Designing a nanobody against a Chitinophagaceae peptidylprolyl isomerase

A tyrosine in a loop of the target, a peptidylprolyl isomerase from Chitinophagaceae, meets both the framework and the CDR3 loop of the starting nanobody. Structures and binding outcomes here all come from computation, and none has been measured.

Target sequence: MENLCADKNRVVALRYIMRNGNGEILEDTMQTLPVNYLHGSGGILSALQQQIKGLKTGDKKKIYLFKESSDADDDFEFDVIIDDVREALAEEIILGYPLQITTEICNDDCNCYEVSKK

Starting nanobody: EVQLVESGGGLVQPGGSLRLSCAASGFRISTSGMSWVRQAPGKGLEWIGRISDSGIIYYNPSLESLVTISRDNSKNTLYLQMNSLRAEDTATYYCARGRGFFDGNPIYELLYWGQGTTVTVSS

Modelled complex:
């Protein structure tokens, strides 16, 4: 059975290393659990979604944001690994972000909108 | 480099309206998603909503009828319009930005915060 690709209304799980134009690492999620976003919802920058579109589970790609062709204040480079692609649930499409599936403990008026401040 | 400054809070009567502003510097809000978050006295943080780099807006469903998020890219400023305010809306209101890649999403930590502006709804 063919793996799904990153496309509208699909939840993409990925890890990445983000570097600025000087090569400095700004974010590194390679040693954490994958992060998830709903493709097509505006959950990531539109310029980056275009470069991720079509990738499948296991794909690795180096993608770029250049200040000359975007509103960004610097150049950015991302080493991206796609960990999973799945169809979004109808509720996820309505809310605009992926929900925690199968491990949820939202039984008693739980709030799935946890926010932390650093 | 990244700075967020909220303003527009104050004392308002129940049923009133208020517009909060968040002035951003050190980045363009058109290249990042932005969130509004509030914290009532003695309570945890509550996500209000998010506007993406392209202008797509999502709200906490429990608050959607009470608030409107907007922005002015030319002023690099995010807004929160609040209507029909109730005593339970008394809180410190923050604007916040995530990693700039997956900003404002409840799954990701918000990394850059303003100092907040306090709204008190009292008769």
């Amino acid at each position: 059975m063919e793996n799904l690709c990153a496309d509208k209304n699909r939840v993409v799980a990925l890890r990445y290393i983000m570097r600025n134009g000087n090569g400095e690492i700004l974010e590194d999620t390679m040693q954490t659990l994958p992060v998830n976003y709903l493709h097509g919802s505006g959950g990531i920058l539109s310029a980056l979604q275009q470069q991720i579109k079509g990738l499948k589970t296991g794909d690795k790609k180096k993608i770029y944001l250049f200040k000359e062709s975007s509103d960004a204040d610097d150049d950015f480079e991302f080493d991206v690994i796609i960990d999973d692609v799945r169809e979004a649930l109808a509720e996820e499409i309505i809310l605009g972000y992926p929900l925690q599936i199968t491990t949820e403990i939202c039984n008693d008026d739980c709030n799935c909108y946890e926010v932390s401040k650093k | 480099e990244v700075q967020l400054v909220e303003s527009g809070g104050g004392l308002v009567q129940p049923g009133g309206s208020l517009r909060l502003s968040c002035a951003a510097s050190g980045f363009r809000i058109s290249t990042s998603g932005m969130s509004w978050v509030r914290q009532a006295p003695g309570k945890g943080l509550e996500w209000i909503g998010r506007i993406s780099d392209s202008g797509i807006i999502y709200y906490n469903p429990s608050l959607e009828s009470l608030v409107t998020i907007s922005r002015d890219n030319s002023k690099n400023t995010l807004y929160l319009q609040m209507n029909s305010l109730r005593a339970e809306d008394t809180a410190t209101y923050y604007c916040a930005r995530g990693r700039g890649f997956f900003d404002g999403n409840p799954i990701y930590e918000l990394l850059y915060w303003g100092q907040g502006t306090t709204v008190t709804v009292s008769s």

Residues are numbered sequentially along each chain, not by an antibody scheme, which makes that tyrosine target Y97. Each round changes the baseline, meaning the best binder so far.

Round 1. Problem: Should D103S, in CDR3, bind the target worse than the starting design? Solution: No, it is predicted to bind better, and it becomes the baseline. The aspartate only grazes target G43, whereas serine hydrogen-bonds to the backbone of target G42 and pairs its own backbone with G43. A small, neutral side chain probably fits closer to this glycine-rich loop.

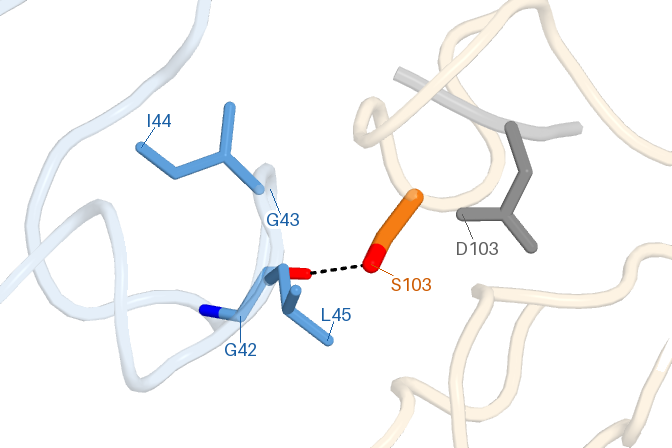
D103S, with the old side chain in gray, the new one in orange, and target G42, G43, I44 and L45 in blue. Dashes in these pictures mark polar contacts in a single prediction; the description keeps to bonds found in a majority of the models.

Round 2. Problem: Does S30H, in CDR1, hold onto the target as well as the baseline? Solution: No, it is expected to hold less well. Serine hydrogen-bonds to target D71, while histidine merely rests against it. Losing that bond may outweigh gains elsewhere, including a salt bridge from binder R99 to target E27.

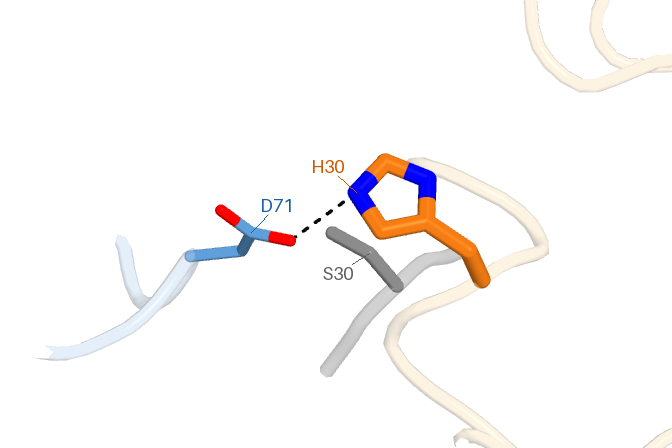
S30H beside target D71.

Round 3. Problem: Assume F101E is introduced in CDR3. Is binding predicted to drop? Solution: Yes, sharply. Phenylalanine nestles against target Y16, L48 and F78 and shares a backbone hydrogen bond with target L45. The variant cannot be placed reliably, but burying a charge among these hydrophobic residues is likely to be costly.

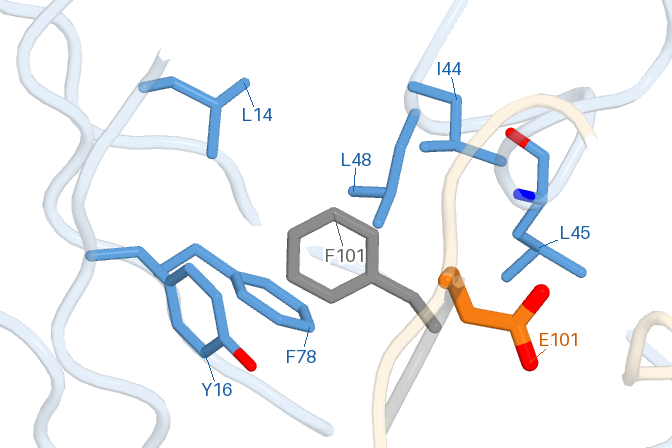
F101E laid onto the baseline's pose, with target Y16, L45, L48 and F78.

Round 4. Problem: The claim is that Y58Q, in CDR2, binds better than the baseline. Agree or disagree? Solution: Disagree; predicted binding is far worse. Tyrosine spans target S41, I94, L95 and G96, and glutamine keeps only G96. The broad ring seems to cover a surface that a slim, flexible side chain cannot.

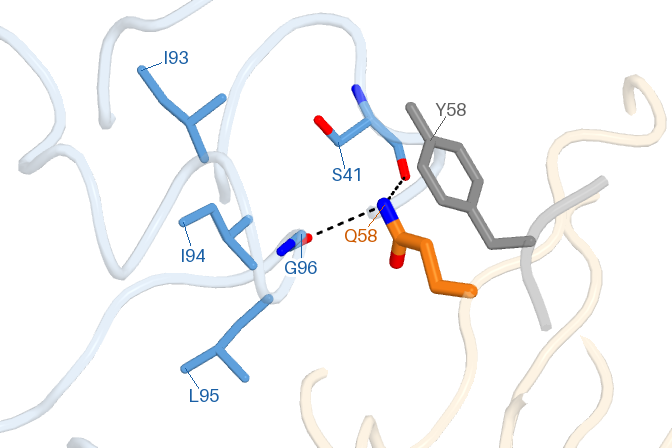
Y58Q with target S41, I94, L95 and G96.

Round 5. Problem: Should P106W, in CDR3, bind worse than the baseline? Solution: Yes, it is predicted to. Proline lies against target Y97. Tryptophan keeps that contact and reaches target Q100, while binder R28 loses touch with target D71. The extra reach may not make up for proline's restraint on the loop.

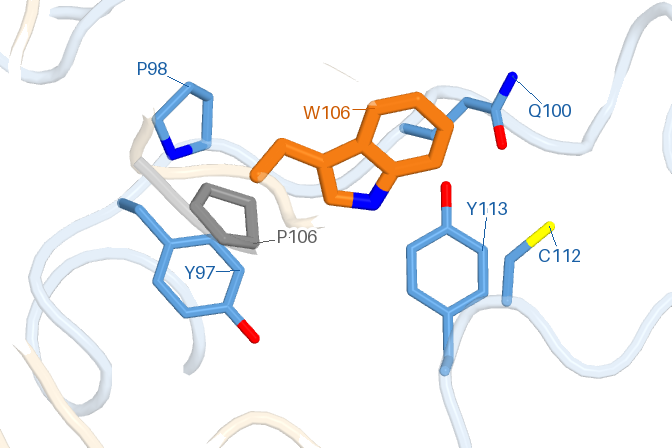
P106W near target Y97, P98 and Q100.

Round 6. Problem: With Y58E, does the binder hold on as well as before? Solution: No, its computed hold is far weaker. No dependable pose emerges, so the new contacts are unknown. As with glutamine, the likely cost is removing the ring from target S41 and the I94 to G96 stretch.

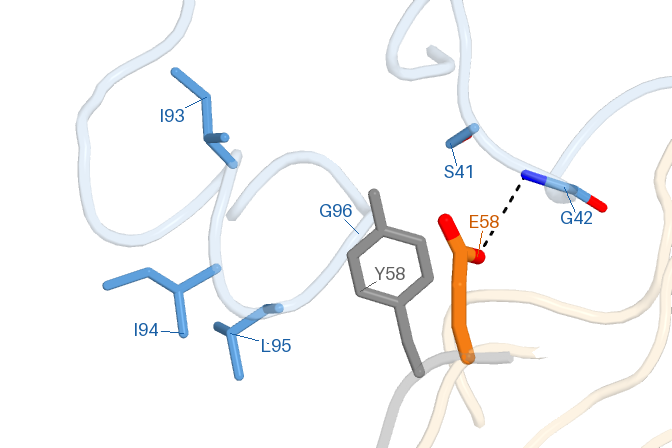
Y58E with target S41, G42 and I93 to G96.

Round 7. Problem: Suppose I56T is made in CDR2. Is binding predicted to drop? Solution: Yes, it is. Isoleucine leans on target S41, a contact that arrives with D103S, and the shorter, more polar threonine hardly reaches it. This small patch of packing appears to matter.

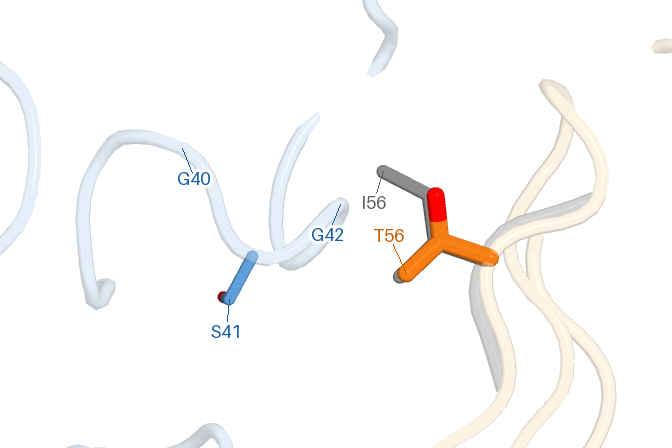
I56T beside target G40, S41 and G42.

Round 8. Problem: G100I, in CDR3, is claimed to beat the baseline. Agree or disagree? Solution: Agree; it is predicted to bind better, and the baseline becomes D103S+G100I. Glycine's backbone hydrogen bond to target E27 gives way to isoleucine's contact with M18, on a target strand. Binder R99 also gains a salt bridge to target E27, and binder F101 reaches target L65. Added hydrophobic contact and better-seated neighbors plausibly both contribute.

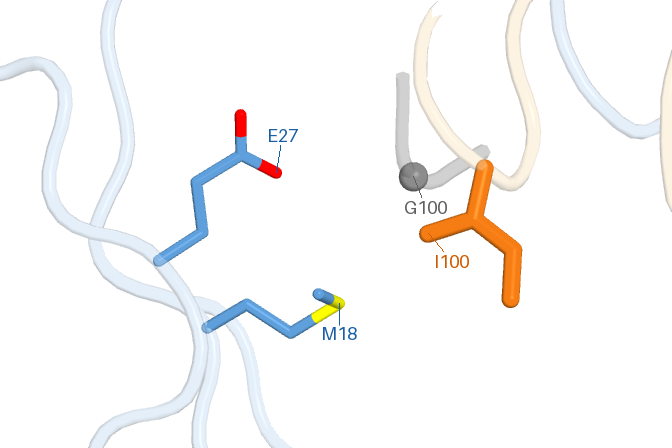
G100I with target M18 and E27.

Round 9. Problem: Should F102P, in CDR3, bind worse than the baseline? Solution: Yes, far worse in the prediction. Phenylalanine sits among target L14, Y16, V35 and I44, while proline meets only target G43. The pose shifts, taking binder I100 and F101 off target M18 and breaking the bond from binder S30 to target D71. Proline probably both vacates a hydrophobic pocket and bends the loop.

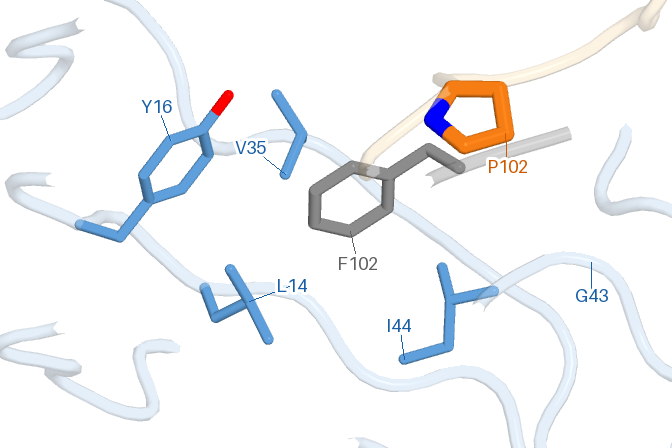
F102P with target L14, Y16, V35, G43 and I44.

Round 10. Problem: Does the F101I variant hold on as well as the baseline? Solution: No, it is expected to hold far less well. In this baseline, phenylalanine touches target M18, L45, L48, L65, F76 and F78. Isoleucine keeps the backbone bond to L45 but trades M18, L65 and F76 for target Y16 and I44. Hydrophobicity alone seems insufficient without the ring's size and shape.

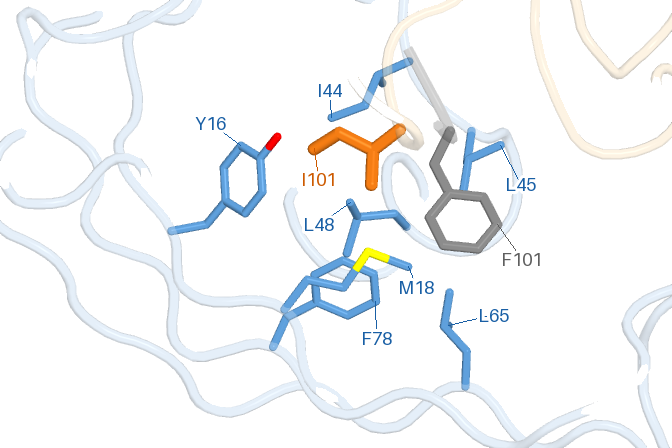
F101I among target Y16, M18, I44, L45, L48, L65 and F78.

Round 11. Problem: Assume S54D is introduced in CDR2. Is binding predicted to drop? Solution: Yes, a drop is predicted. Both side chains only skim target S46, so the local contact explains little. The cost may be indirect, since binder I56 parts from target S41 and binder N105 no longer rests on target Y97.

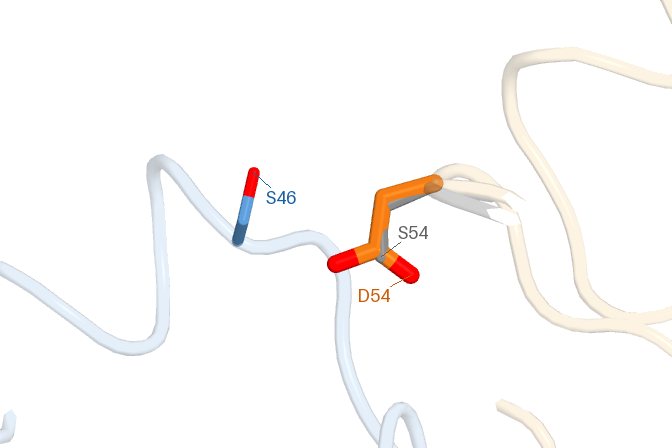
S54D beside target S46.

Round 12. Problem: The claim is that T31S, in CDR1, improves on the baseline. Agree or disagree? Solution: Disagree; modelled binding is worse. Threonine sits against target D71, whereas serine only brushes it and target L45. Threonine's methyl group probably supplies the snugger fit.

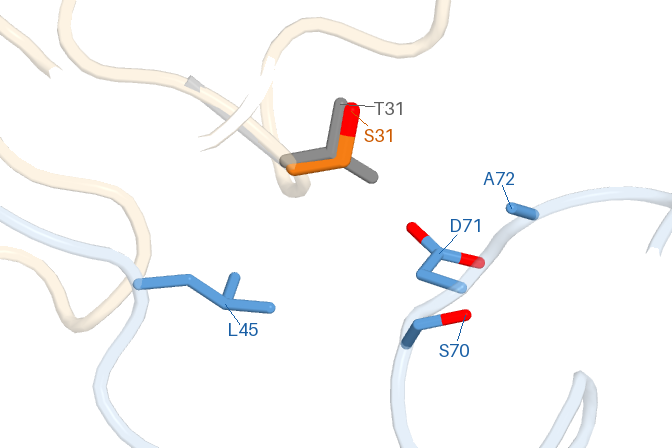
T31S with target L45, S70, D71 and A72.

Round 13. Problem: Should S54K bind worse than the baseline? Solution: Yes, it is predicted to be far worse. Lysine makes fuller contact with target S46, but binder I56 leaves target S41, binder Y58 leaves target I94, and binder R99 loses its salt bridge to target E27. Since either charge does worse than serine, this position may need to stay small and neutral.

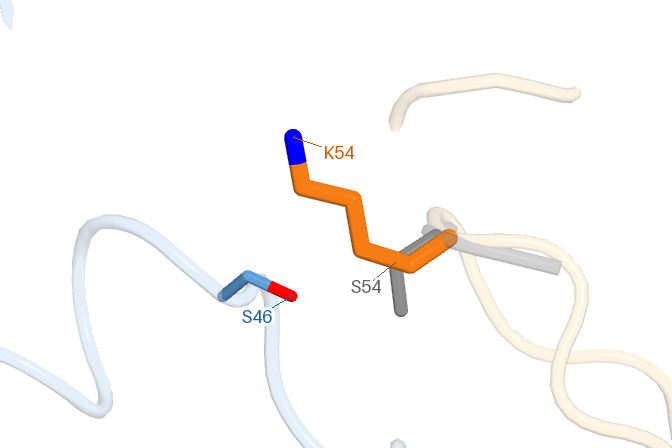
S54K beside target S46.

Round 14. Problem: With S103D, which restores the starting residue, does the binder hold on as well? Solution: No, its predicted hold is far weaker. Aspartate keeps the backbone pairing with target G43 but loses serine's close fit there and its hydrogen bond to target G42. Binder I56 and Y58 also lose contacts. This supports the inference from round 1, now with I100 present.

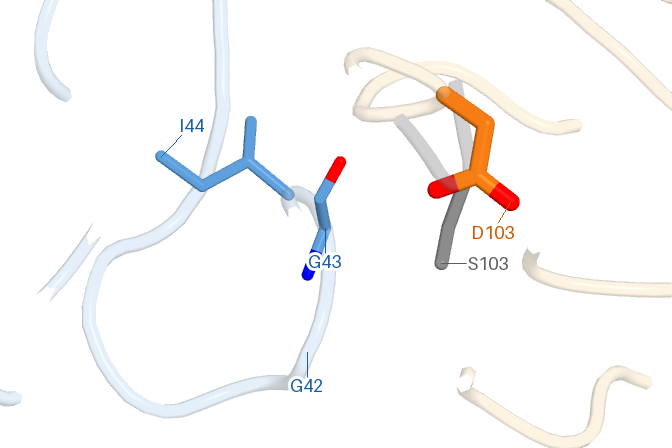
S103D with target G42, G43 and I44.

Round 15. Problem: Suppose E109G is made in CDR3. Is binding predicted to drop? Solution: Yes, steeply. Glutamate only grazes target N36, and glycine has no lasting contact. Binder F102 and S103 gain contacts, while binder I56 and Y58 lose some and binder R99 loses its salt bridge. Glutamate may help organize CDR3, which glycine would loosen.

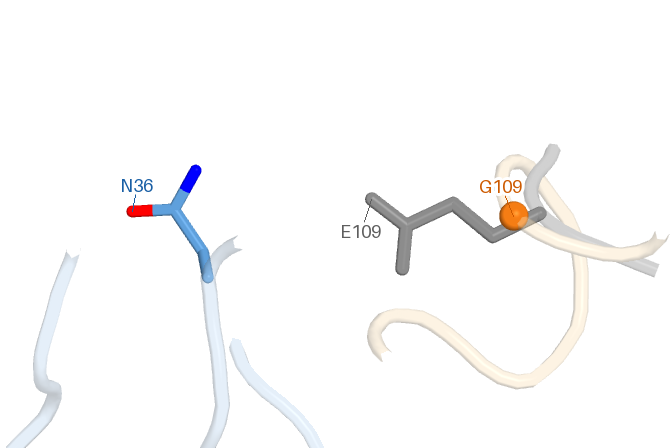
E109G near target N36.

Round 16. Problem: E109Q is claimed to bind better than the baseline. Agree or disagree? Solution: Disagree; it is computed to bind worse. Both residues make the same faint contact with target N36, so the contacts do not explain the result. The milder loss than with glycine suggests that both size and charge count.

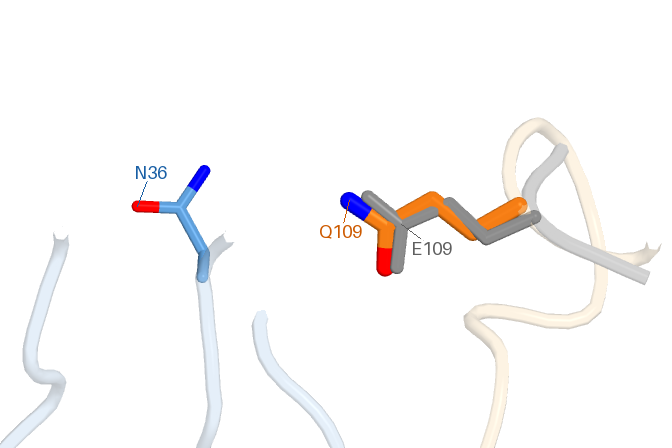
E109Q near target N36.

Round 17. Problem: Should R50L, in CDR2, bind worse than the baseline? Solution: Yes, predicted binding is far worse. Arginine hydrogen-bonds to the backbone of target S41 and G96, bridging two loops. The variant's placement is uncertain, but a leucine side chain cannot donate those bonds, which likely explains the loss.

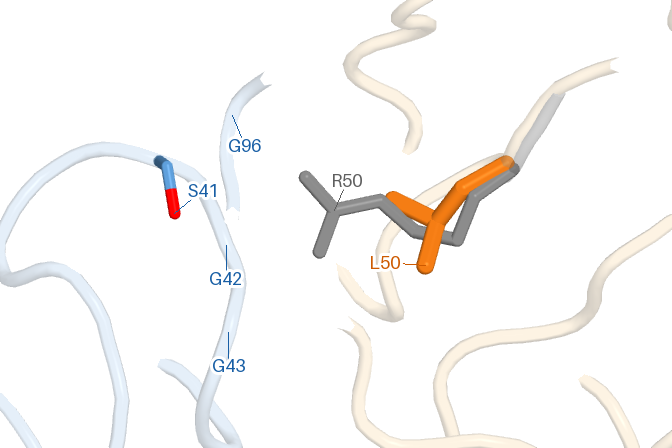
R50L laid onto the baseline's pose, with target S41, G42, G43 and G96.

Round 18. Problem: Does the P106N variant hold on as well as before? Solution: No, it is expected to hold far less well. Proline rests on target Y97, and the asparagine variant gives no trustworthy pose to compare. Together with the tryptophan result, this suggests that a compact, rigid ring suits the position.

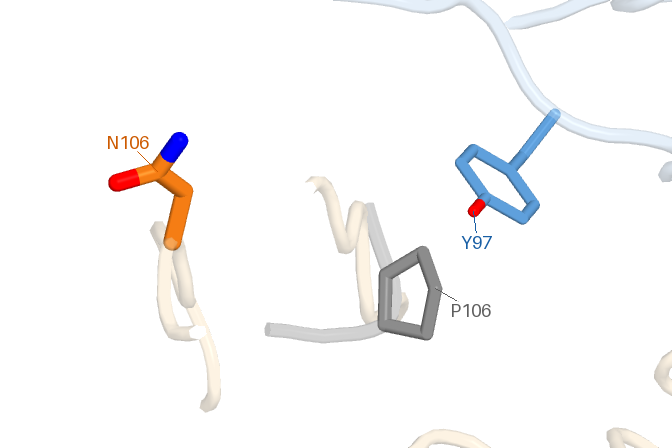
P106N laid onto the baseline's pose, with target Y97.

The best design overall is D103S+G100I. It is predicted to bind far better than the start, with moderate confidence in its modelled interface.

Final nanobody: EVQLVESGGGLVQPGGSLRLSCAASGFRISTSGMSWVRQAPGKGLEWIGRISDSGIIYYNPSLESLVTISRDNSKNTLYLQMNSLRAEDTATYYCARGRIFFSGNPIYELLYWGQGTTVTVSS

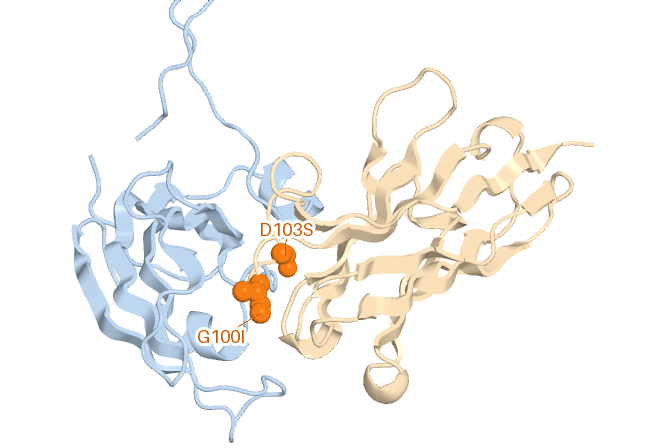
The final complex, with the target in pale blue, the binder in pale orange, and the side chains changed by D103S+G100I as orange spheres.

Against this target, the predictions favor a hydrophobic stretch in the binder's CDR3. Phenylalanines at 101 and 102 fill the patch around target Y16, I44, L48 and F78, and isoleucine at 100 meets target M18. Beside them, a small, neutral serine at 103 bonds to the target's glycine-rich loop, and proline at 106 lies against target Y97.

In CDR2, the predictions favor R50 for its bonds to the target backbone, the ring of Y58 across target I94 to G96, and I56 against target S41. In CDR1, S30 and T31 suit target D71. Binder S54 and E109 are worth keeping despite their faint contacts. The changes to avoid are removing the rings at binder 58, 101 and 102, replacing R50 or P106, and placing charge at 54 or an acidic side chain at 103.